# Fitting a minibinder to an Lrp/AsnC family regulator

How does a small protein grip a surface that mixes greasy side chains, charges and backbone groups in need of hydrogen bonds? Covering nonpolar groups pays, but every polar group taken from water needs a new partner. That is the problem posed by our target, an Lrp/AsnC family transcriptional regulator from Candidatus Bathyarchaeota archaeon.

The target sequence, possibly a single domain: MLYLLRVCTPVRDWNRVSSLLNSIENGQVVKHNVDKLFPNRPDLDAVEFIMIIDCGIDYVKMLRKELAARLSGTIGFFILYRVKNTKVLNV

The starting minibinder, 63 residues long: MNSEFSKEQEEQPNEIFNLTFEVMKLKFEGKGKKKIKKLIKKIKKVGEEALEKGLIEDQVFFQ

Predicted starting complex, target first:
Amino acid sequence: MLYLLRVCTPVRDWNRVSSLLNSIENGQVVKHNVDKLFPNRPDLDAVEFIMIIDCGIDYVKMLRKELAARLSGTIGFFILYRVKNTKVLNV
Amino acid sequence: MNSEFSKEQEEQPNEIFNLTFEVMKLKFEGKGKKKIKKLIKKIKKVGEEALEKGLIEDQVFFQ
Repeated sequence: MLYLLRVCTPVRDWNRVSSLLNSIENGQVVKHNVDKLFPNRPDLDAVEFIMIIDCGIDYVKMLRKELAARLSGTIGFFILYRVKNTKVLNV
Repeated sequence: MNSEFSKEQEEQPNEIFNLTFEVMKLKFEGKGKKKIKKLIKKIKKVGEEALEKGLIEDQVFFQ
């Protein structure tokens, strides 16, 4: 099954999740960039990361638990949902 | 067997993302507590609907 993962964290917190995300063998990175949220606040720059993952639901459940634990206590967030194909790559 | 995504499958995660992003901005600015509460309620509602429709497996939002 195909899943789309969207992660958004402040740059300062990216290292909390980057090793987990880099370990995903069945993933294709769609987007990985830094967005400026406010002109006067570079300390609030945010990483946006999008990946397509071809895996089973048990892997997704484990990944959800790990991401939740690593982002705990931060303003970072993620959204994980099932997709039918990769045609959504341009979002 | 597999079909094209519905417009809803493409738009629901973006709505949750944008609402959560707005909450994050308001928290950084230190204002809009009433607006933050309204946005959190809406995020929960949109997330519950997306889960019921099978558009997402789960969602975790950190404040």

All structures and binding effects here are inferred by computation, not measured. Each round mutates the working design, meaning the best binder so far, and compares the variant with it.

## Round 1: proline 13 to phenylalanine

Is the effect of proline 13 to phenylalanine on affinity positive, negative, or null?

Prediction: Null. Removing a helical proline often helps a fold, but neither binder settles convincingly on the target, so we have no contacts to interpret. We keep the starting design.

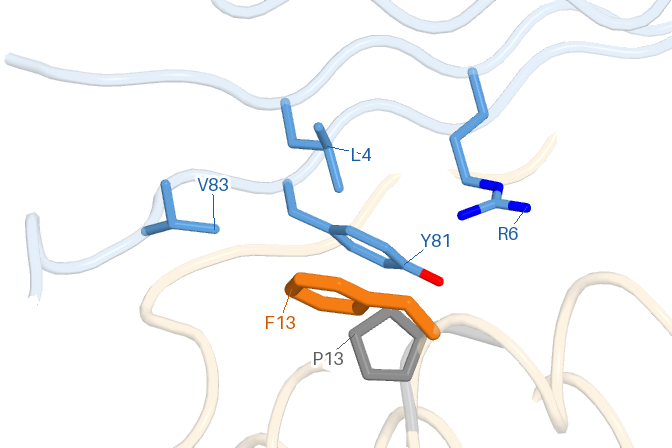
Proline 13 (gray) to phenylalanine (orange), overlaid near target Leu4, Arg6 and Tyr81 (blue). Each close-up shows one of several predicted models, with close polar atoms joined by dashes; the discussion ignores those that don't recur across predictions.

## Round 2: isoleucine 16 to valine, phenylalanine 28 to aspartate

Which binds more tightly, the working design or a variant with isoleucine 16 to valine and phenylalanine 28 to aspartate?

Prediction: The variant, by far. A defined complex appears, in which the binder's first helix rests Val16 against target Phe77 and pairs Asp28 with target Arg12 and Arg41. Those salt bridges plausibly outweigh repulsion from nearby target Asp43, though this round cannot apportion credit. Both mutations go forward.

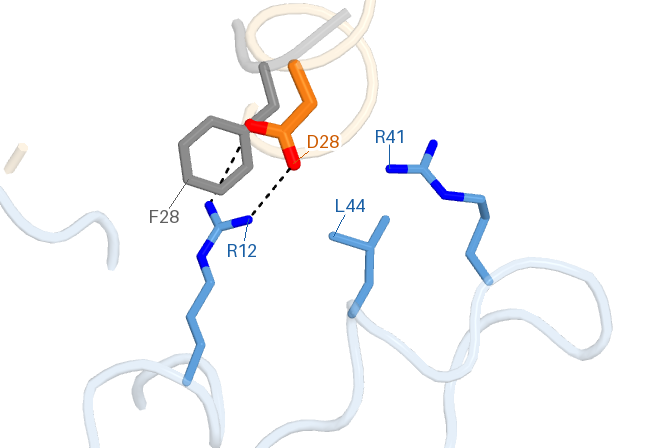
Phenylalanine 28 to aspartate, overlaid near target Arg12, Arg41 and Leu44.

## Round 3: phenylalanine 17 to lysine

Should phenylalanine 17 to lysine be considered a gain-of-binding mutation?

Prediction: No, it loses binding heavily. From the helix, binder Phe17 covers target Cys8, Asp35, Leu37, Ala46 and Phe77; with lysine, the binder cannot be placed reliably. This particular design seems to depend on the ring, which stays.

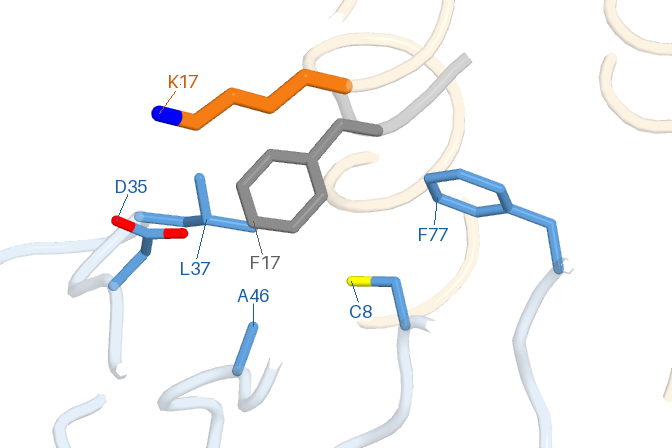
Phenylalanine 17 to lysine, overlaid near target Cys8, Asp35 and Phe77.

## Round 4: glutamine 12 to isoleucine

Is binding preserved after glutamine 12 to isoleucine?

Prediction: No, it is greatly reduced. The binder's helical Gln12 only grazes target Ile79 and Tyr81, and isoleucine still brushes the former. Such slight contacts do not explain the loss. We keep glutamine.

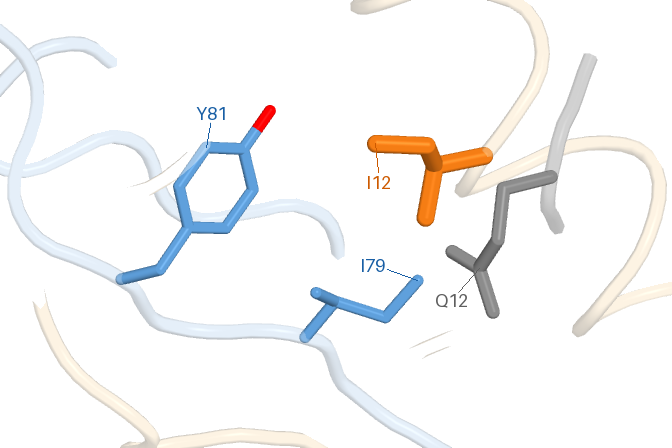
Glutamine 12 to isoleucine, beside target Ile79 and Tyr81.

## Round 5: methionine 1 to serine, phenylalanine 17 to lysine

What do methionine 1 to serine and phenylalanine 17 to lysine do to the strength of the complex?

Prediction: They weaken it severely. The binder sits differently, and its terminal Ser1 lacks methionine's contacts with target Arg6 and Tyr81. Binder Lys17 forms a salt bridge with target Asp35 but abandons the ring's nonpolar partners. Neither mutation is kept.

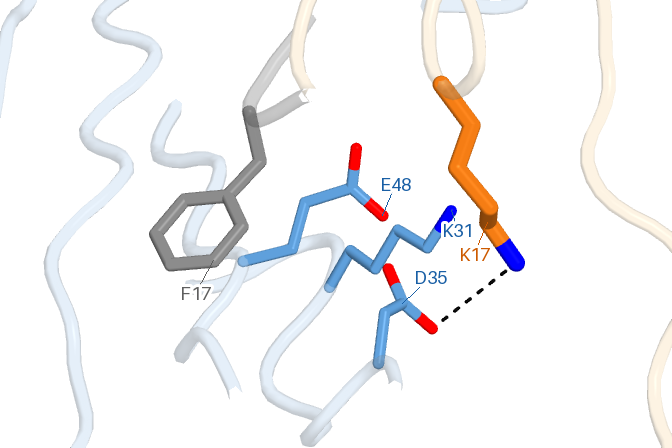
Phenylalanine 17 to lysine, overlaid near target Lys31, Asp35 and Glu48.

## Round 6: phenylalanine 62 to asparagine

After phenylalanine 62 to asparagine, how well does this binder bind?

Prediction: Probably far less well. On the binder's strand, Phe62 nestles among target Thr9, Leu71 and Thr74 through Phe78, with a backbone hydrogen bond to target Gly76. Small, polar asparagine presumably cannot fill that space, and no dependable complex emerges. Phenylalanine stays.

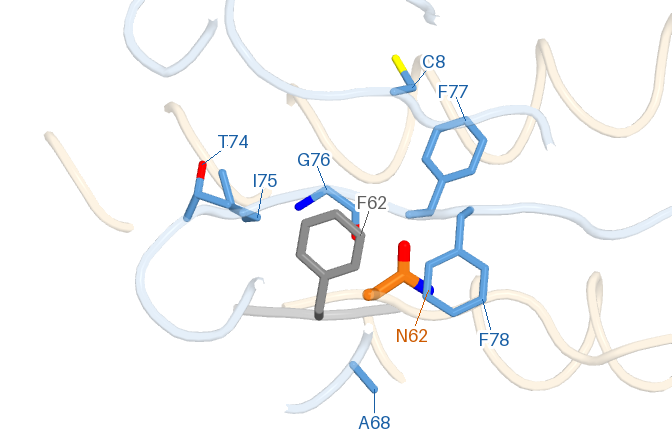
Phenylalanine 62 to asparagine, overlaid near target Thr74 through Phe78.

## Round 7: methionine 24 to alanine

Is the effect of methionine 24 to alanine on affinity positive, negative, or null?

Prediction: Positive. Binder Met24 touches target Pro10, Leu44 and Ile75, whereas alanine reaches only the last. Why might less be better? Alanine favors helices, and its small size may improve the seating, since binder Asp28 now lies against target Arg41 as well as pairing with its charge. We adopt alanine.

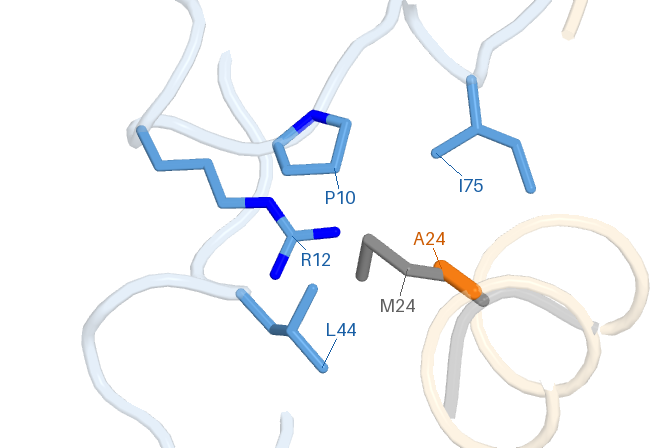
Methionine 24 to alanine, beside target Pro10, Leu44 and Ile75.

## Round 8: leucine 55 to lysine

Compare the leucine 55 to lysine variant with the working design: which binds more tightly?

Prediction: Neither; they look equivalent. Either side chain merely skims target Tyr81 from a binder loop, suggesting a peripheral position. Contacts shuffle near the binder's amino terminus without net benefit, so leucine remains.

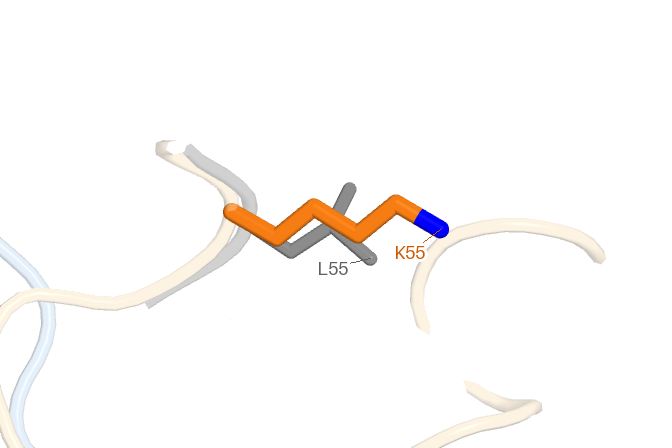
Leucine 55 to lysine, with no target residue close enough to draw.

## Round 9: proline 13 to phenylalanine

In the present working design, is proline 13 to phenylalanine a gain-of-binding mutation?

Prediction: Yes, it gains binding. Proline touches target Arg6 and Ile79; phenylalanine spans target Arg6, Cys8, Glu48 and Phe77. The mutation also restores a backbone NH, which may steady the helix. Unlike in round 1, the binder already has a defined seat, perhaps letting the benefit show. We carry it forward.

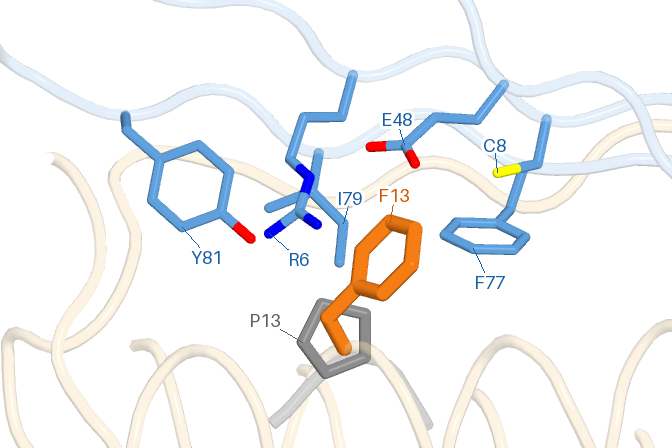
Proline 13 to phenylalanine, beside target Arg6, Cys8, Glu48 and Phe77.

## Round 10: glutamate 4 to methionine, lysine 25 to valine

Is binding preserved with glutamate 4 to methionine and lysine 25 to valine?

Prediction: No, it falls sharply. Beforehand, the binder's loop residue Glu4 meets target Leu89, and its helical Lys25 lies along target Phe38 and Leu44. Afterward, the binder's placement is uncertain. Valine suits helices poorly, but either mutation could be responsible, and we take neither.

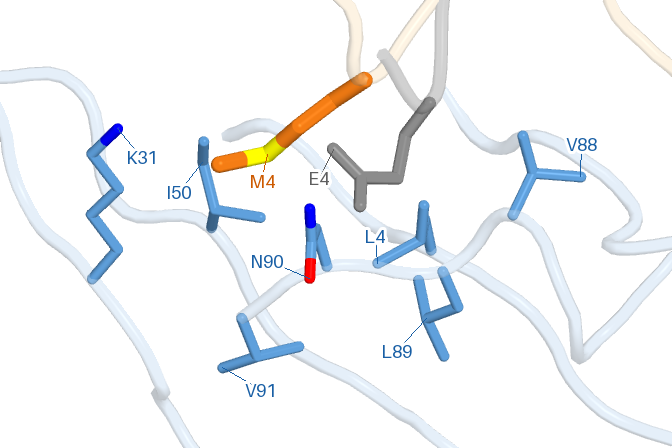
Glutamate 4 to methionine, overlaid near target Leu4, Leu89 and Val91.

## Round 11: glutamine 9 to leucine, phenylalanine 13 to glutamine

What do glutamine 9 to leucine and phenylalanine 13 to glutamine do to the complex?

Prediction: They weaken it greatly. The helix gives up both Gln9, which leans on target Tyr81, and the ring covering target Cys8 and Phe77. No credible arrangement remains, and we cannot separate the two effects. The working design stands.

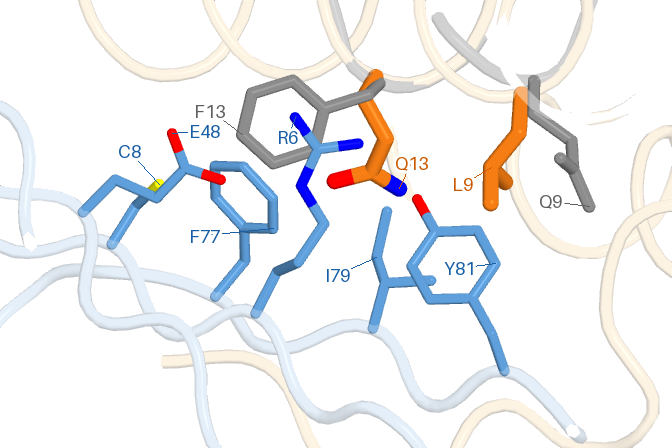
Glutamine 9 to leucine and phenylalanine 13 to glutamine, overlaid near target Arg6, Phe77 and Tyr81.

## Round 12: glutamate 10 to glutamine

After glutamate 10 to glutamine, how well does the binder hold on?

Prediction: Probably about as well as before. Its helical Glu10 forms a salt bridge with target Arg6, while glutamine finds no lasting partner. That bridge may barely repay the cost of shedding water. We retain glutamate.

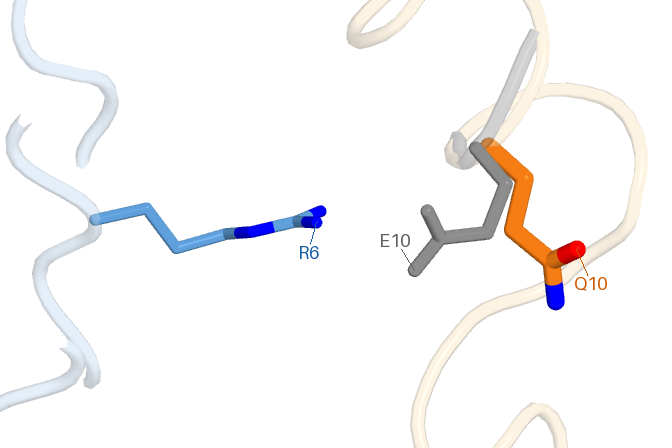
Glutamate 10 to glutamine, beside target Arg6.

## Round 13: glutamate 4 to glutamine, lysine 25 to glutamate

Is the joint effect of glutamate 4 to glutamine and lysine 25 to glutamate positive, negative, or null?

Prediction: Null. Binder Gln4 trades target Leu89 for target Leu4 and Val91, adding a backbone hydrogen bond to target Asn90. Binder Glu25 scarcely reaches lysine's partners, target Phe38 and Leu44. The effects may cancel, or both be small. Neither mutation goes forward.

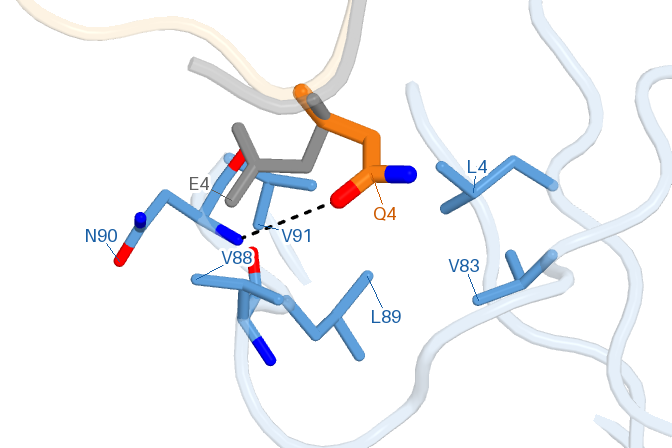
Glutamate 4 to glutamine, beside target Leu4, Asn90 and Val91.

## Round 14: aspartate 28 to glutamine

Which binds more tightly, the aspartate 28 to glutamine variant or the working design?

Prediction: The working design, by a wide margin. Neutral glutamine cannot replace the salt bridges to target Arg12 and Arg41, and the binder loses its defined position. This single mutation suggests that the charge matters in round 2 as well. Aspartate stays.

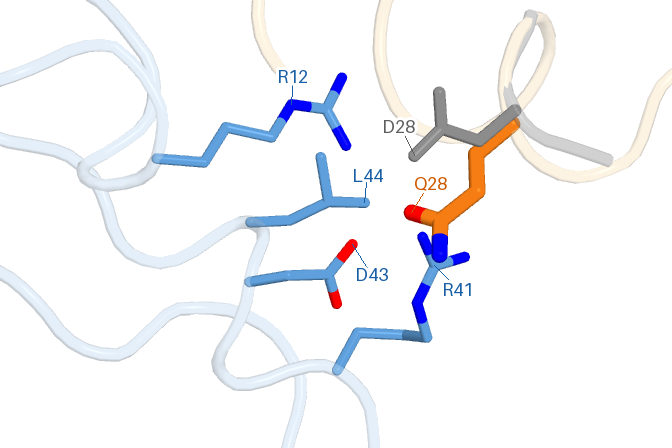
Aspartate 28 to glutamine, overlaid near target Arg12, Arg41 and Asp43.

## Round 15: phenylalanine 17 to lysine

In the present working design, is phenylalanine 17 to lysine a gain-of-binding mutation?

Prediction: Yes, it gains binding. Lysine's hydrocarbon stem keeps the ring's contacts with target Cys8, Leu37, Ala46 and Phe77, while its charged tip pairs with target Asp35. What differs from round 3? The binder now carries Phe13 and Ala24, which together may hold the helix where lysine can do both jobs. We adopt lysine.

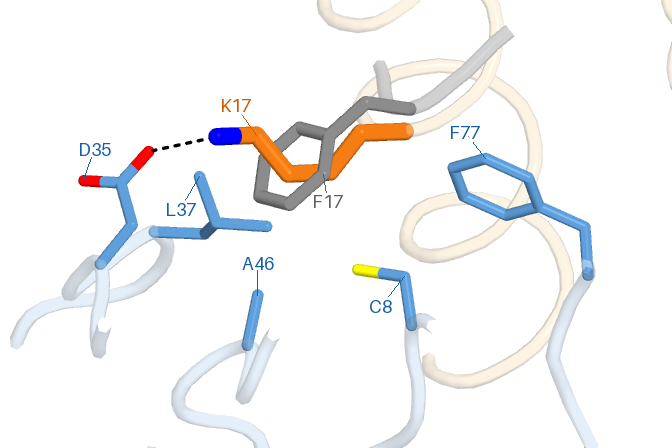
Phenylalanine 17 to lysine, beside target Cys8, Asp35, Leu37 and Phe77.

## Round 16: phenylalanine 13 to lysine

Is binding preserved after phenylalanine 13 to lysine?

Prediction: Yes, essentially preserved. Lysine leaves target Cys8 but still lies against target Arg6 and Phe77. It gains a salt bridge to target Glu48, perhaps offset by repulsion from that arginine. Phenylalanine remains.

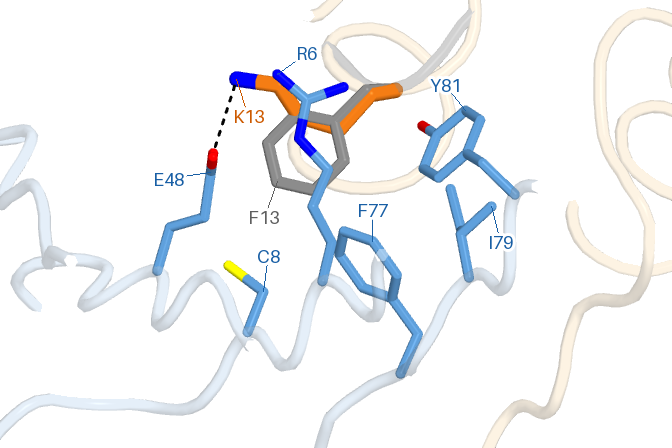
Phenylalanine 13 to lysine, beside target Arg6, Glu48 and Phe77.

## Round 17: phenylalanine 13 to valine

What does phenylalanine 13 to valine do to the strength of the complex?

Prediction: Nothing notable. Valine holds target Arg6 and Phe77 while releasing target Cys8 and Glu48. Since three dissimilar side chains serve equally, round 9 may owe more to removing proline than to adding a ring. We keep phenylalanine.

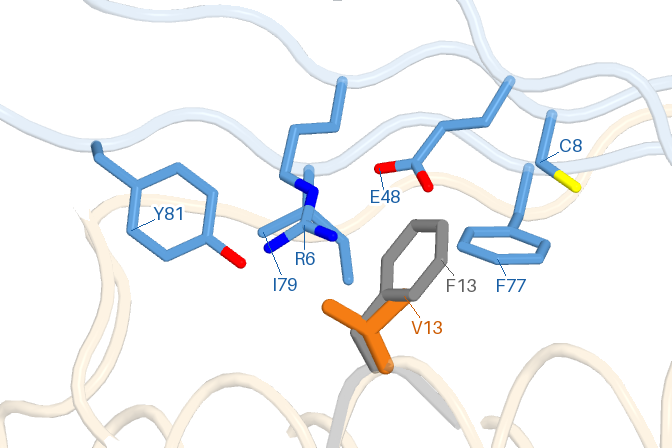
Phenylalanine 13 to valine, beside target Arg6, Cys8 and Phe77.

## Round 18: phenylalanine 21 to valine

After phenylalanine 21 to valine, how well does this binder bind?

Prediction: Probably about as well as before. Its helical Phe21 spreads across target Cys8 through Pro10, Leu37, Phe38, Leu44 and Ala46; valine retains only target Leu37 and Phe38. New contacts, including binder Lys27 with target Ile75, may compensate. The working design is unchanged.

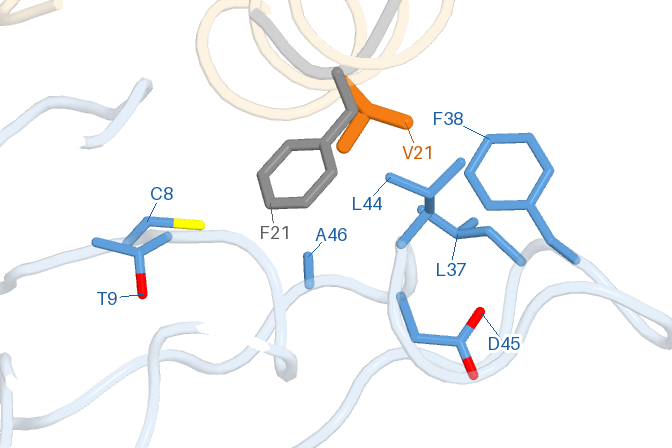
Phenylalanine 21 to valine, beside target Leu37, Phe38 and Leu44.

## What does this target want?

The best design overall combines proline 13 to phenylalanine, isoleucine 16 to valine, phenylalanine 17 to lysine, methionine 24 to alanine and phenylalanine 28 to aspartate. It is predicted to bind far better than the start, with a confidently modelled interface.

Its sequence: MNSEFSKEQEEQFNEVKNLTFEVAKLKDEGKGKKKIKKLIKKIKKVGEEALEKGLIEDQVFFQ

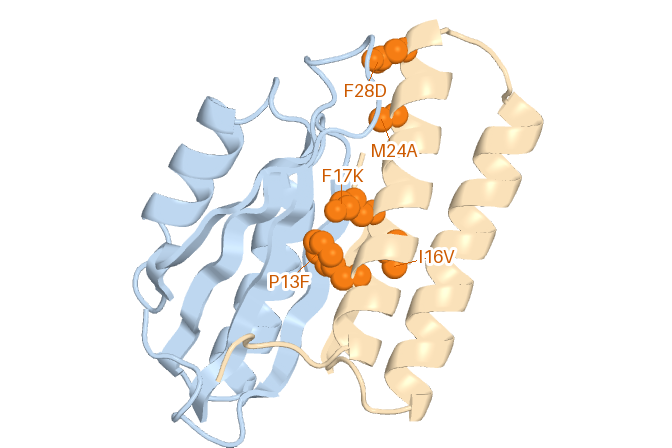
The final complex, with the target pale blue, the binder pale orange and side chains that differ from the start as orange spheres.

The predictions favor a helix laid across the target's sheet, alongside a strand whose backbone pairs with target Gly76, Phe78 and Leu80. Two binder positions look especially demanding: 28 wants a negative charge facing target Arg12 and Arg41, and 62 a large nonpolar side chain such as phenylalanine. Neutral amides are worth avoiding at both.

Along the binder's helix, the predictions favor small alanine at 24 and a residue other than proline at 13, where phenylalanine, lysine and valine all serve. Position 17 wants nonpolar contact, and lysine improves on phenylalanine only in the design already changed at 13 and 24. Avoid isoleucine at 12, and treat the paired mutations of rounds 10 and 11 with caution. Binder positions 10, 21 and 55 tolerate the replacements tried, so neither a salt bridge nor a broad contact alone makes a residue essential to predicted binding.